The target was a bacterial hydrogenase formation chaperone of the HypC/HybG/HupF family.

Target sequence: MCLSVPSKVVEIHAGDAATVETMGVQRQVSLALMPEAVELGDYVLIHVGFAMNKIDEADALESLALYQEMIALMDAPHESN

Starting antibody Fv, with heavy (H:) and light (L:) chains each numbered sequentially: VH: EVQLVQSGAEVKKPGSSVKVSCKASGYTKNNHEFHWVRQAPGQSLEWIGYIYPGNRYTDYNQKFKNRATLTVDNPTNTAYMELSSLRSEDTAFYYCVNDIHLVDYWGQGTLVTVSS VL: DIQLTQSPSTLSASVGDRVTITCRASESVYDFFFDNLTWFQQKPGKAPKLLMYAGSVLHSGVPSRFSGSGSGTEFTLTISSLQPDDFATYYCQQELLGTVSFGQGTKVEVK

Predicted complex (target, then binder):
Amino acid sequence: MCLSVPSKVVEIHAGDAATVETMGVQRQVSLALMPEAVELGDYVLIHVGFAMNKIDEADALESLALYQEMIALMDAPHESN
Amino acid sequence: EVQLVQSGAEVKKPGSSVKVSCKASGYTKNNHEFHWVRQAPGQSLEWIGYIYPGNRYTDYNQKFKNRATLTVDNPTNTAYMELSSLRSEDTAFYYCVNDIHLVDYWGQGTLVTVSS
Amino acid sequence: DIQLTQSPSTLSASVGDRVTITCRASESVYDFFFDNLTWFQQKPGKAPKLLMYAGSVLHSGVPSRFSGSGSGTEFTLTISSLQPDDFATYYCQQELLGTVSFGQGTKVEVK
């Protein structure tokens, strides 16, 4: 099934929006579907431009380490965003 | 280790409903999405839909949108798939799949037989 | 919706053969850093097993005779020297834009 990449909340904006960071790349996402309040440094799962729910930091860091390992093994161009 | 255990086989009559459960263990708090997939005997895999336990957001394959309902019970870490208005072509193995990190964990499957 | 088409639908092979299975997507499955394409192996009466992800990265414990290649819309699964344990049905799967689809499957059977 799908690969859900954990993202760190680095800035919270008015209007239920946040900036999240994943492996050095920042994106804006909607917080409209979040079941609870979000704080700076929280890790969230992102789905189609929405934050879906929080995950704990240990879980997020484990997942990110696997993604970084996966990218190192792939024979594809590395794209910086 | 993450483990998904599904409810037992069901025999149903046409026009009835079935509810299959899927209990996940081996993870303290599981907020990763559950998918449901079915496979008629000898046929291809068919995606039914998914649910995010944290916010209960769901999305469905259009084929099942009017008949399938996905729910979760977070205290027990259990996902449910209900399929209504059953027909003989709904006879299949039904699998839950929990998508954690880079790994899909599959339940053992639940055979649902719909016969007149 | 992104449709996945596998070829061939059925393949007859002998132990030691090089086997190639193709999966073609109706749209690119590349997003962010990688291709959102997964390969599964399934034997009769069993749940599918994860074989590889991101088009080419082997899941833990998968023998090195399995390899994946391709990007965007065209993907290939190769078994370099078929073993008795490799007679199974193989599926490609994608998830992009909140929807999931499977290829129709490729059955690898004894010649």

Nothing was measured experimentally; all structures and effects on binding are computed predictions.

The first variant, L:F33L, left predicted binding unchanged. In CDR-L1, L:Phe33 had rested against target Met23, Val25 and Ile71, and leucine kept all but Val25. A smaller hydrophobic side chain apparently served this nonpolar patch about equally well. The starting sequence remained the working design.

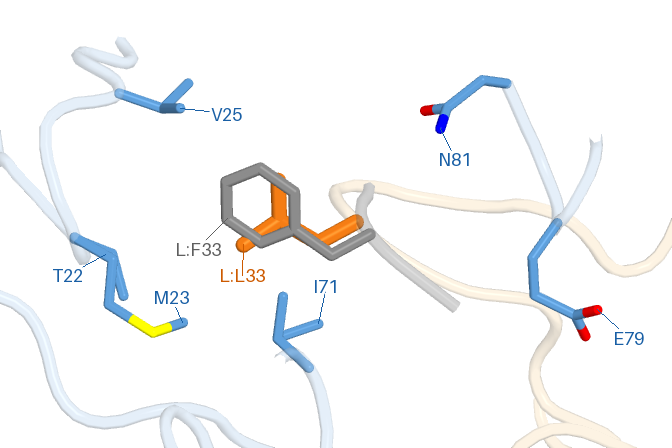
L:F33L near target Met23, Val25 and Ile71, with the old side chain in gray, the new in orange and target residues in blue. These views use one predicted model apiece and draw its polar contacts as dashes; the description keeps to bonds found in a majority of the models.

Computed binding went up with H:Y50E in CDR-H2, and this variant became the working design. The tyrosine had lain against target His47 and hydrogen-bonded to it, whereas glutamate only grazed it. H:Tyr57 now met His47, while contacts from H:Asp99 to target Cys2 and from L:Phe32 to target Thr22 lapsed. Removing one ring may have let another settle against the histidine, although the contacts did not clearly explain the gain.

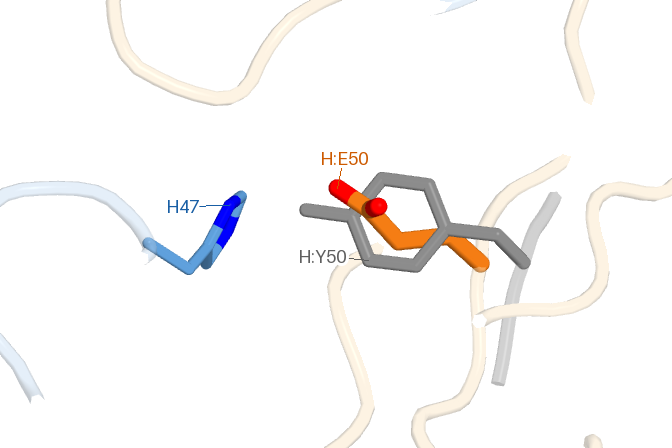
H:Y50E beside target His47.

The CDR-L3 variant L:G98L was a poorer predicted binder and was discarded. Glycine had scarcely reached target His47 and Val48, while leucine made nonpolar contact with Val48. That added contact did not account for the decline; the loop may have needed glycine's small size or backbone freedom.

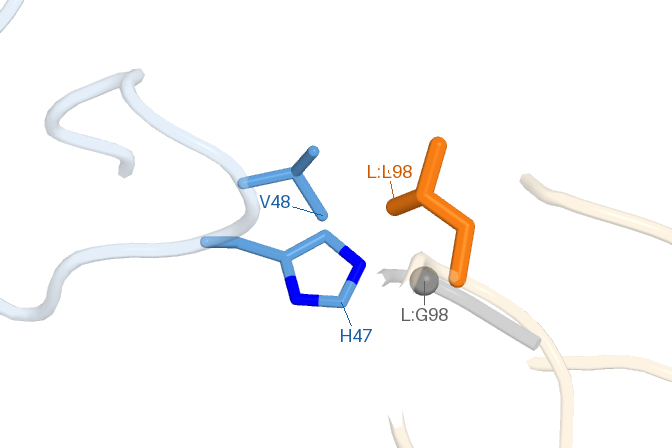
L:G98L with target His47 and Val48.

L:E95T, in the same loop, made no appreciable difference to computed binding and was not kept. Threonine preserved the glutamate's contact with target Cys2 and added Met1. However, L:Gln93 lost its hydrogen bond to the Met1 backbone and L:Phe32 parted from target Arg27, so gains and losses may have cancelled.

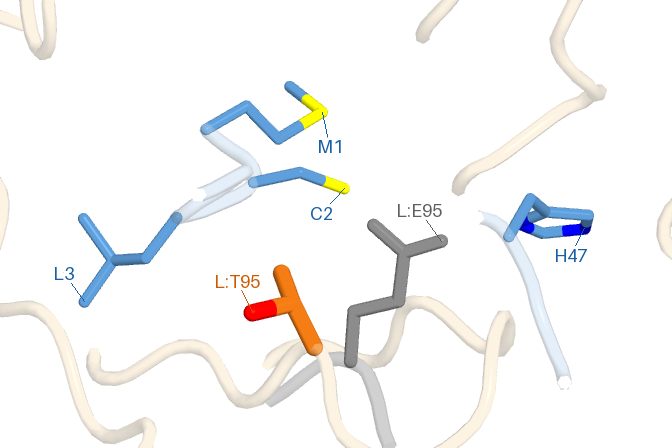
L:E95T among target Met1, Cys2, Leu3 and His47.

Predicted binding was also unchanged by H:N31T in CDR-H1. Asparagine had only brushed target Leu45 and Asn53, and threonine formed a hydrogen bond to Asn53 through its own backbone. This bond alone seemed to offer little, and the working design retained asparagine.

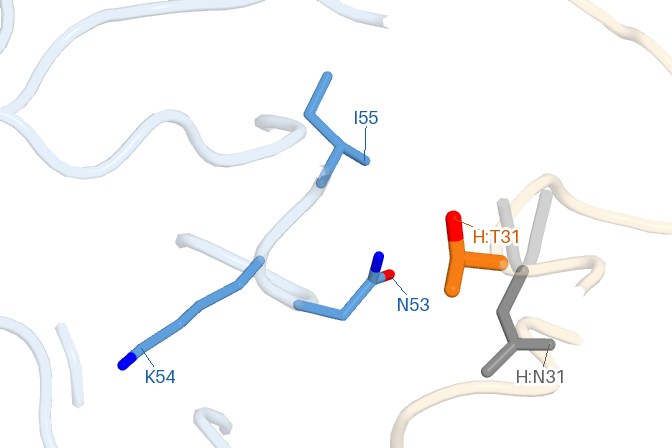
H:N31T alongside target Asn53, Lys54 and Ile55.

The CDR-H3 replacement H:D99P was expected to enhance affinity and was carried forward with H:Y50E. Proline stayed against target Met1 but gave up the aspartate's hydrogen bond to the Cys2 backbone. Elsewhere, H:Lys29 gained a salt bridge to target Asp56, and H:Asn55 lost its hold on target Met52. Proline may have helped by stiffening the loop, or by presenting a nonpolar ring to the methionine in place of a charge.

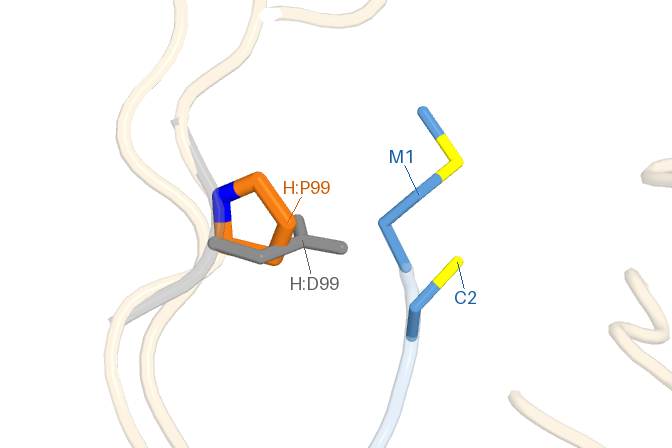
H:D99P next to target Met1 and Cys2.

With H:E33M in CDR-H1, computed binding went down, so glutamate stayed. It had made only marginal contact with target Cys2, whereas methionine leaned on target His47. L:Glu95 gained a hydrogen bond to the Cys2 backbone, but H:Tyr52 lost its bond to His47 and L:Phe102 left target Met1. These shifts, or the removal of a negative charge near the target's amino terminus, may have outweighed the new contacts.

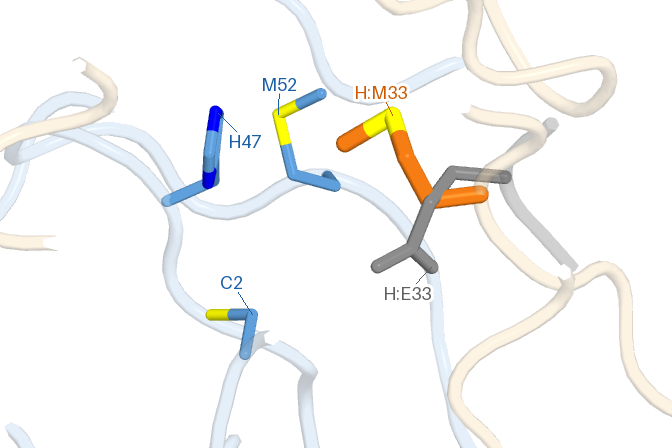
H:E33M with target Cys2, His47 and Met52.

H:N31Y gave a better predicted binder and entered the working design. Where asparagine had hardly met target Asn53, tyrosine bonded to it through its own backbone, lay against Ile55 and Asp59, and hydrogen-bonded to both the backbone and side chain of Asp56. H:Lys29 added a salt bridge to target Asp59, while L:Phe32 lost target Arg27. Threonine had made the Asn53 bond without benefit in an earlier background, so the gain probably came from the reach of the ring and its hydroxyl.

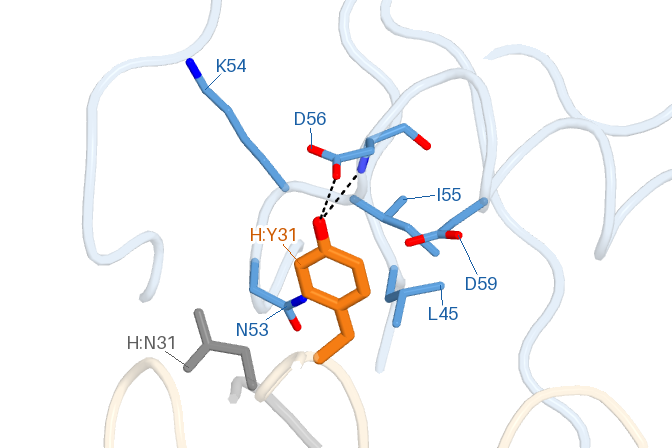
H:N31Y beside target Asn53, Ile55, Asp56 and Asp59.

Predicted binding was sharply reduced by H:N55V in CDR-H2, which was rejected. Asparagine had hydrogen-bonded to the backbones of target Leu33 and Met52 while touching Pro35. Valine contacted Pro35 and Met52, but its side chain could not form those bonds, the likely cause of the drop. New contacts from L:Phe32 to target Arg27 and from L:Val57 to target Met74 did not compensate.

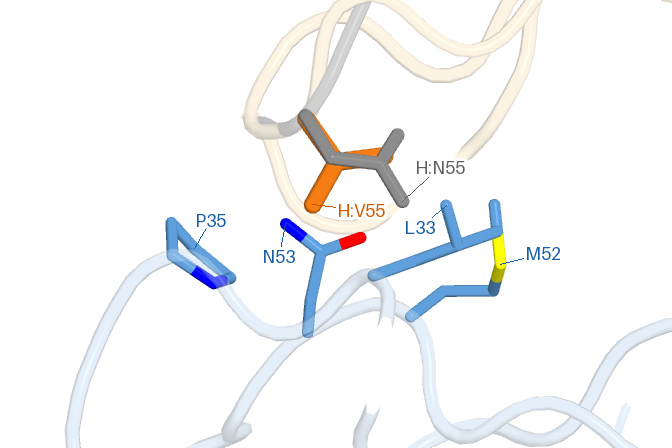
H:N55V among target Leu33, Pro35, Met52 and Asn53.

Computed binding held steady with H:Y52F, also in CDR-H2. Phenylalanine kept the ring contacts with target His47 and Met52 but lost the hydrogen bond to His47, while L:Glu95 gained one to the target Cys2 backbone. The hydroxyl therefore appeared dispensable, although the working design kept tyrosine.

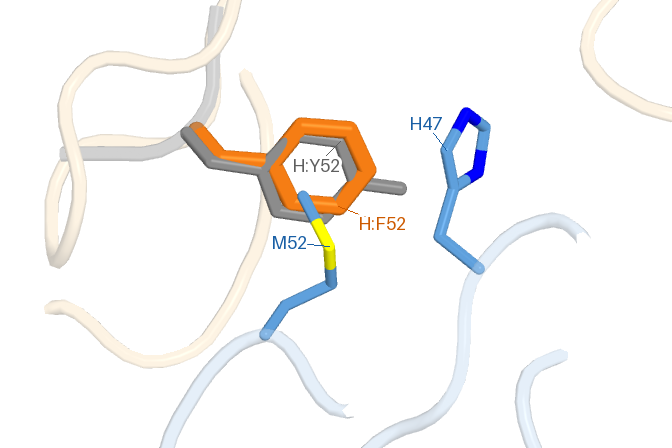
H:Y52F near target His47 and Met52.

H:D104N in CDR-H3 was not expected to alter affinity and was set aside. Like aspartate, asparagine touched target Met1 and hydrogen-bonded to its backbone, suggesting that a neutral polar group could stand in for the charge.

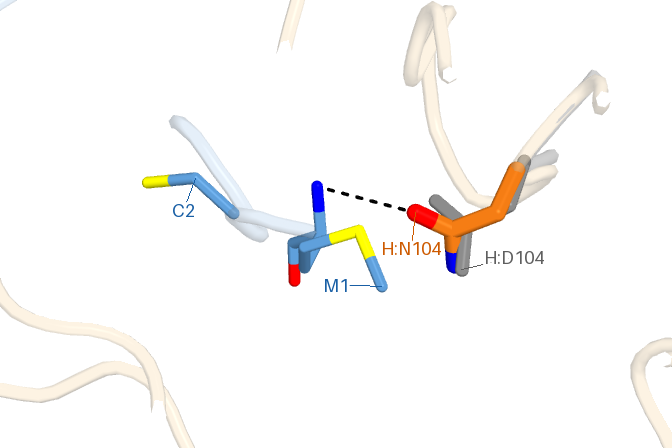
H:D104N with target Met1 and Cys2.

The variant H:H101F was an equivalent predicted binder and was not adopted. This CDR-H3 histidine had rested on Ser63 in a target helix. Phenylalanine kept that contact and extended to target Ile55, and L:Phe32 regained target Arg27, but the extra contact brought no evident advantage.

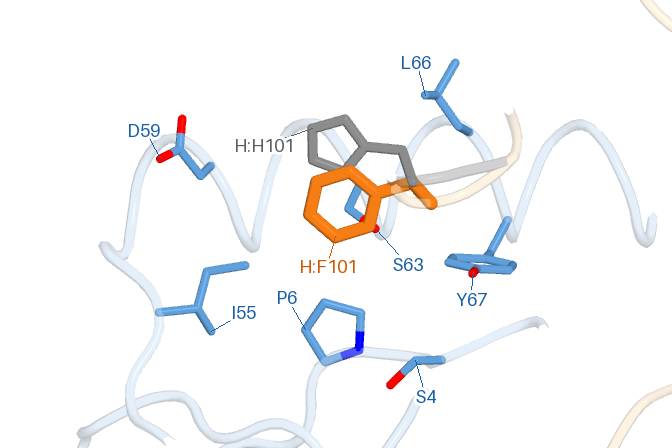
H:H101F amid target Ile55, Asp59, Ser63, Leu66 and Tyr67.

After L:L97D in CDR-L3, predicted binding was unchanged and leucine was retained. Both side chains only skimmed target Val48. Tolerance of so different a residue suggested a position at the margin of the interface.

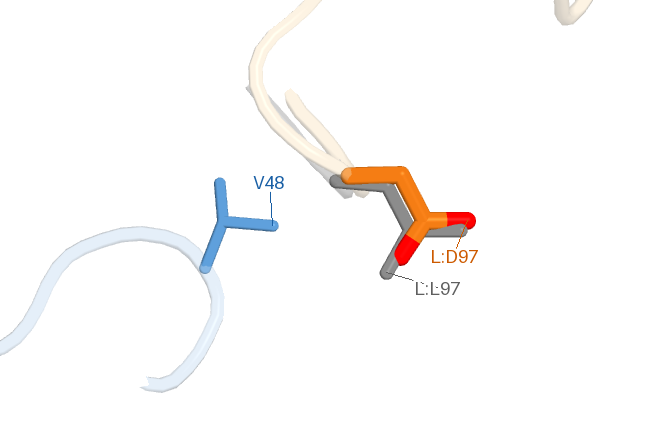
L:L97D near target Val48.

L:A54M in CDR-L2 left computed binding level and was not carried forward. Alanine had contacted Met70 and Met74 on the target helix, and methionine also reached Leu3 and Tyr67. Meanwhile, L:Phe34 lost target Met70 and L:Val57 lost target Leu73, so the longer side chain may simply have redistributed the hydrophobic contact.

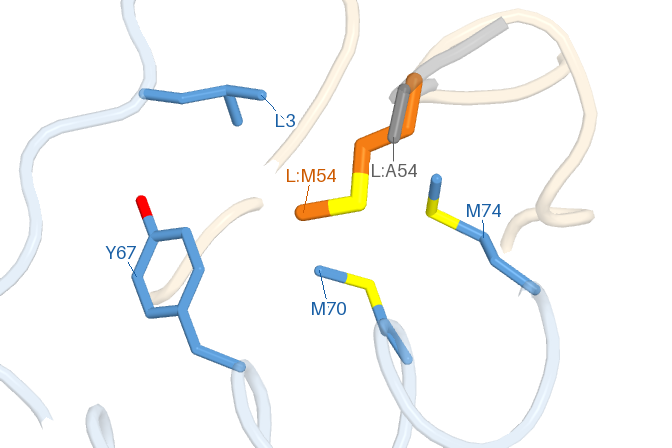
L:A54M with target Leu3, Tyr67, Met70 and Met74.

No change in affinity was predicted for H:Y57F in CDR-H2, and tyrosine remained. Either ring lay against target Leu33, His47 and Met52, implying that the hydroxyl contributed little. An added contact between L:Phe33 and target Ile71 brought no apparent benefit.

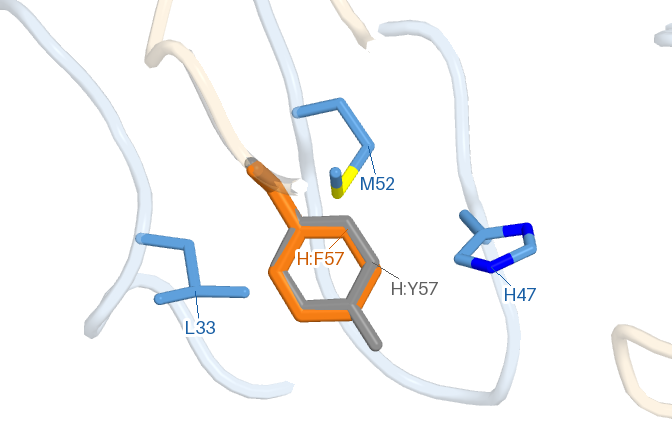
H:Y57F beside target Leu33, His47 and Met52.

The best design overall carried H:N31Y/Y50E/D99P with the original light chain. It was a far better predicted binder than the starting Fv, and its interface was modelled with confidence.

Final sequence: VH: EVQLVQSGAEVKKPGSSVKVSCKASGYTKNYHEFHWVRQAPGQSLEWIGEIYPGNRYTDYNQKFKNRATLTVDNPTNTAYMELSSLRSEDTAFYYCVNPIHLVDYWGQGTLVTVSS VL: DIQLTQSPSTLSASVGDRVTITCRASESVYDFFFDNLTWFQQKPGKAPKLLMYAGSVLHSGVPSRFSGSGSGTEFTLTISSLQPDDFATYYCQQELLGTVSFGQGTKVEVK

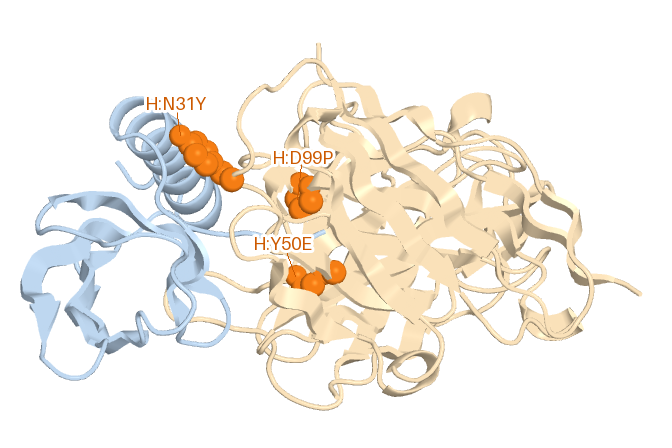
The final complex, with the target in pale blue, the binder in pale orange and the H:N31Y/Y50E/D99P side chains as orange spheres.

Taken together, the predictions favored a binder that enclosed target Met1 between its chains, with H:Pro99 and H:Trp106 among the residues supplying nonpolar surface, and H:Asp104 and L:Gln93 bonding to the backbone. They favored tyrosine at H:31, reaching target Ile55, Asp56 and Asp59, with H:Lys29 pairing with the acidic residues. Around target Leu33, His47 and Met52, the preferred arrangement had a hydrogen-bonding asparagine at H:55, glutamate over tyrosine at H:50, and aromatic rings at H:52 and H:57, either of which could lose its hydroxyl. Hydrophobic H:Leu102, L:Phe34 and L:Ala54 covered the target helix around Met70.

The replacements to avoid were leucine at L:Gly98, methionine at H:Glu33 and especially valine at H:Asn55. Extra hydrophobic contact alone, as at H:101 and L:54, did not improve predicted binding.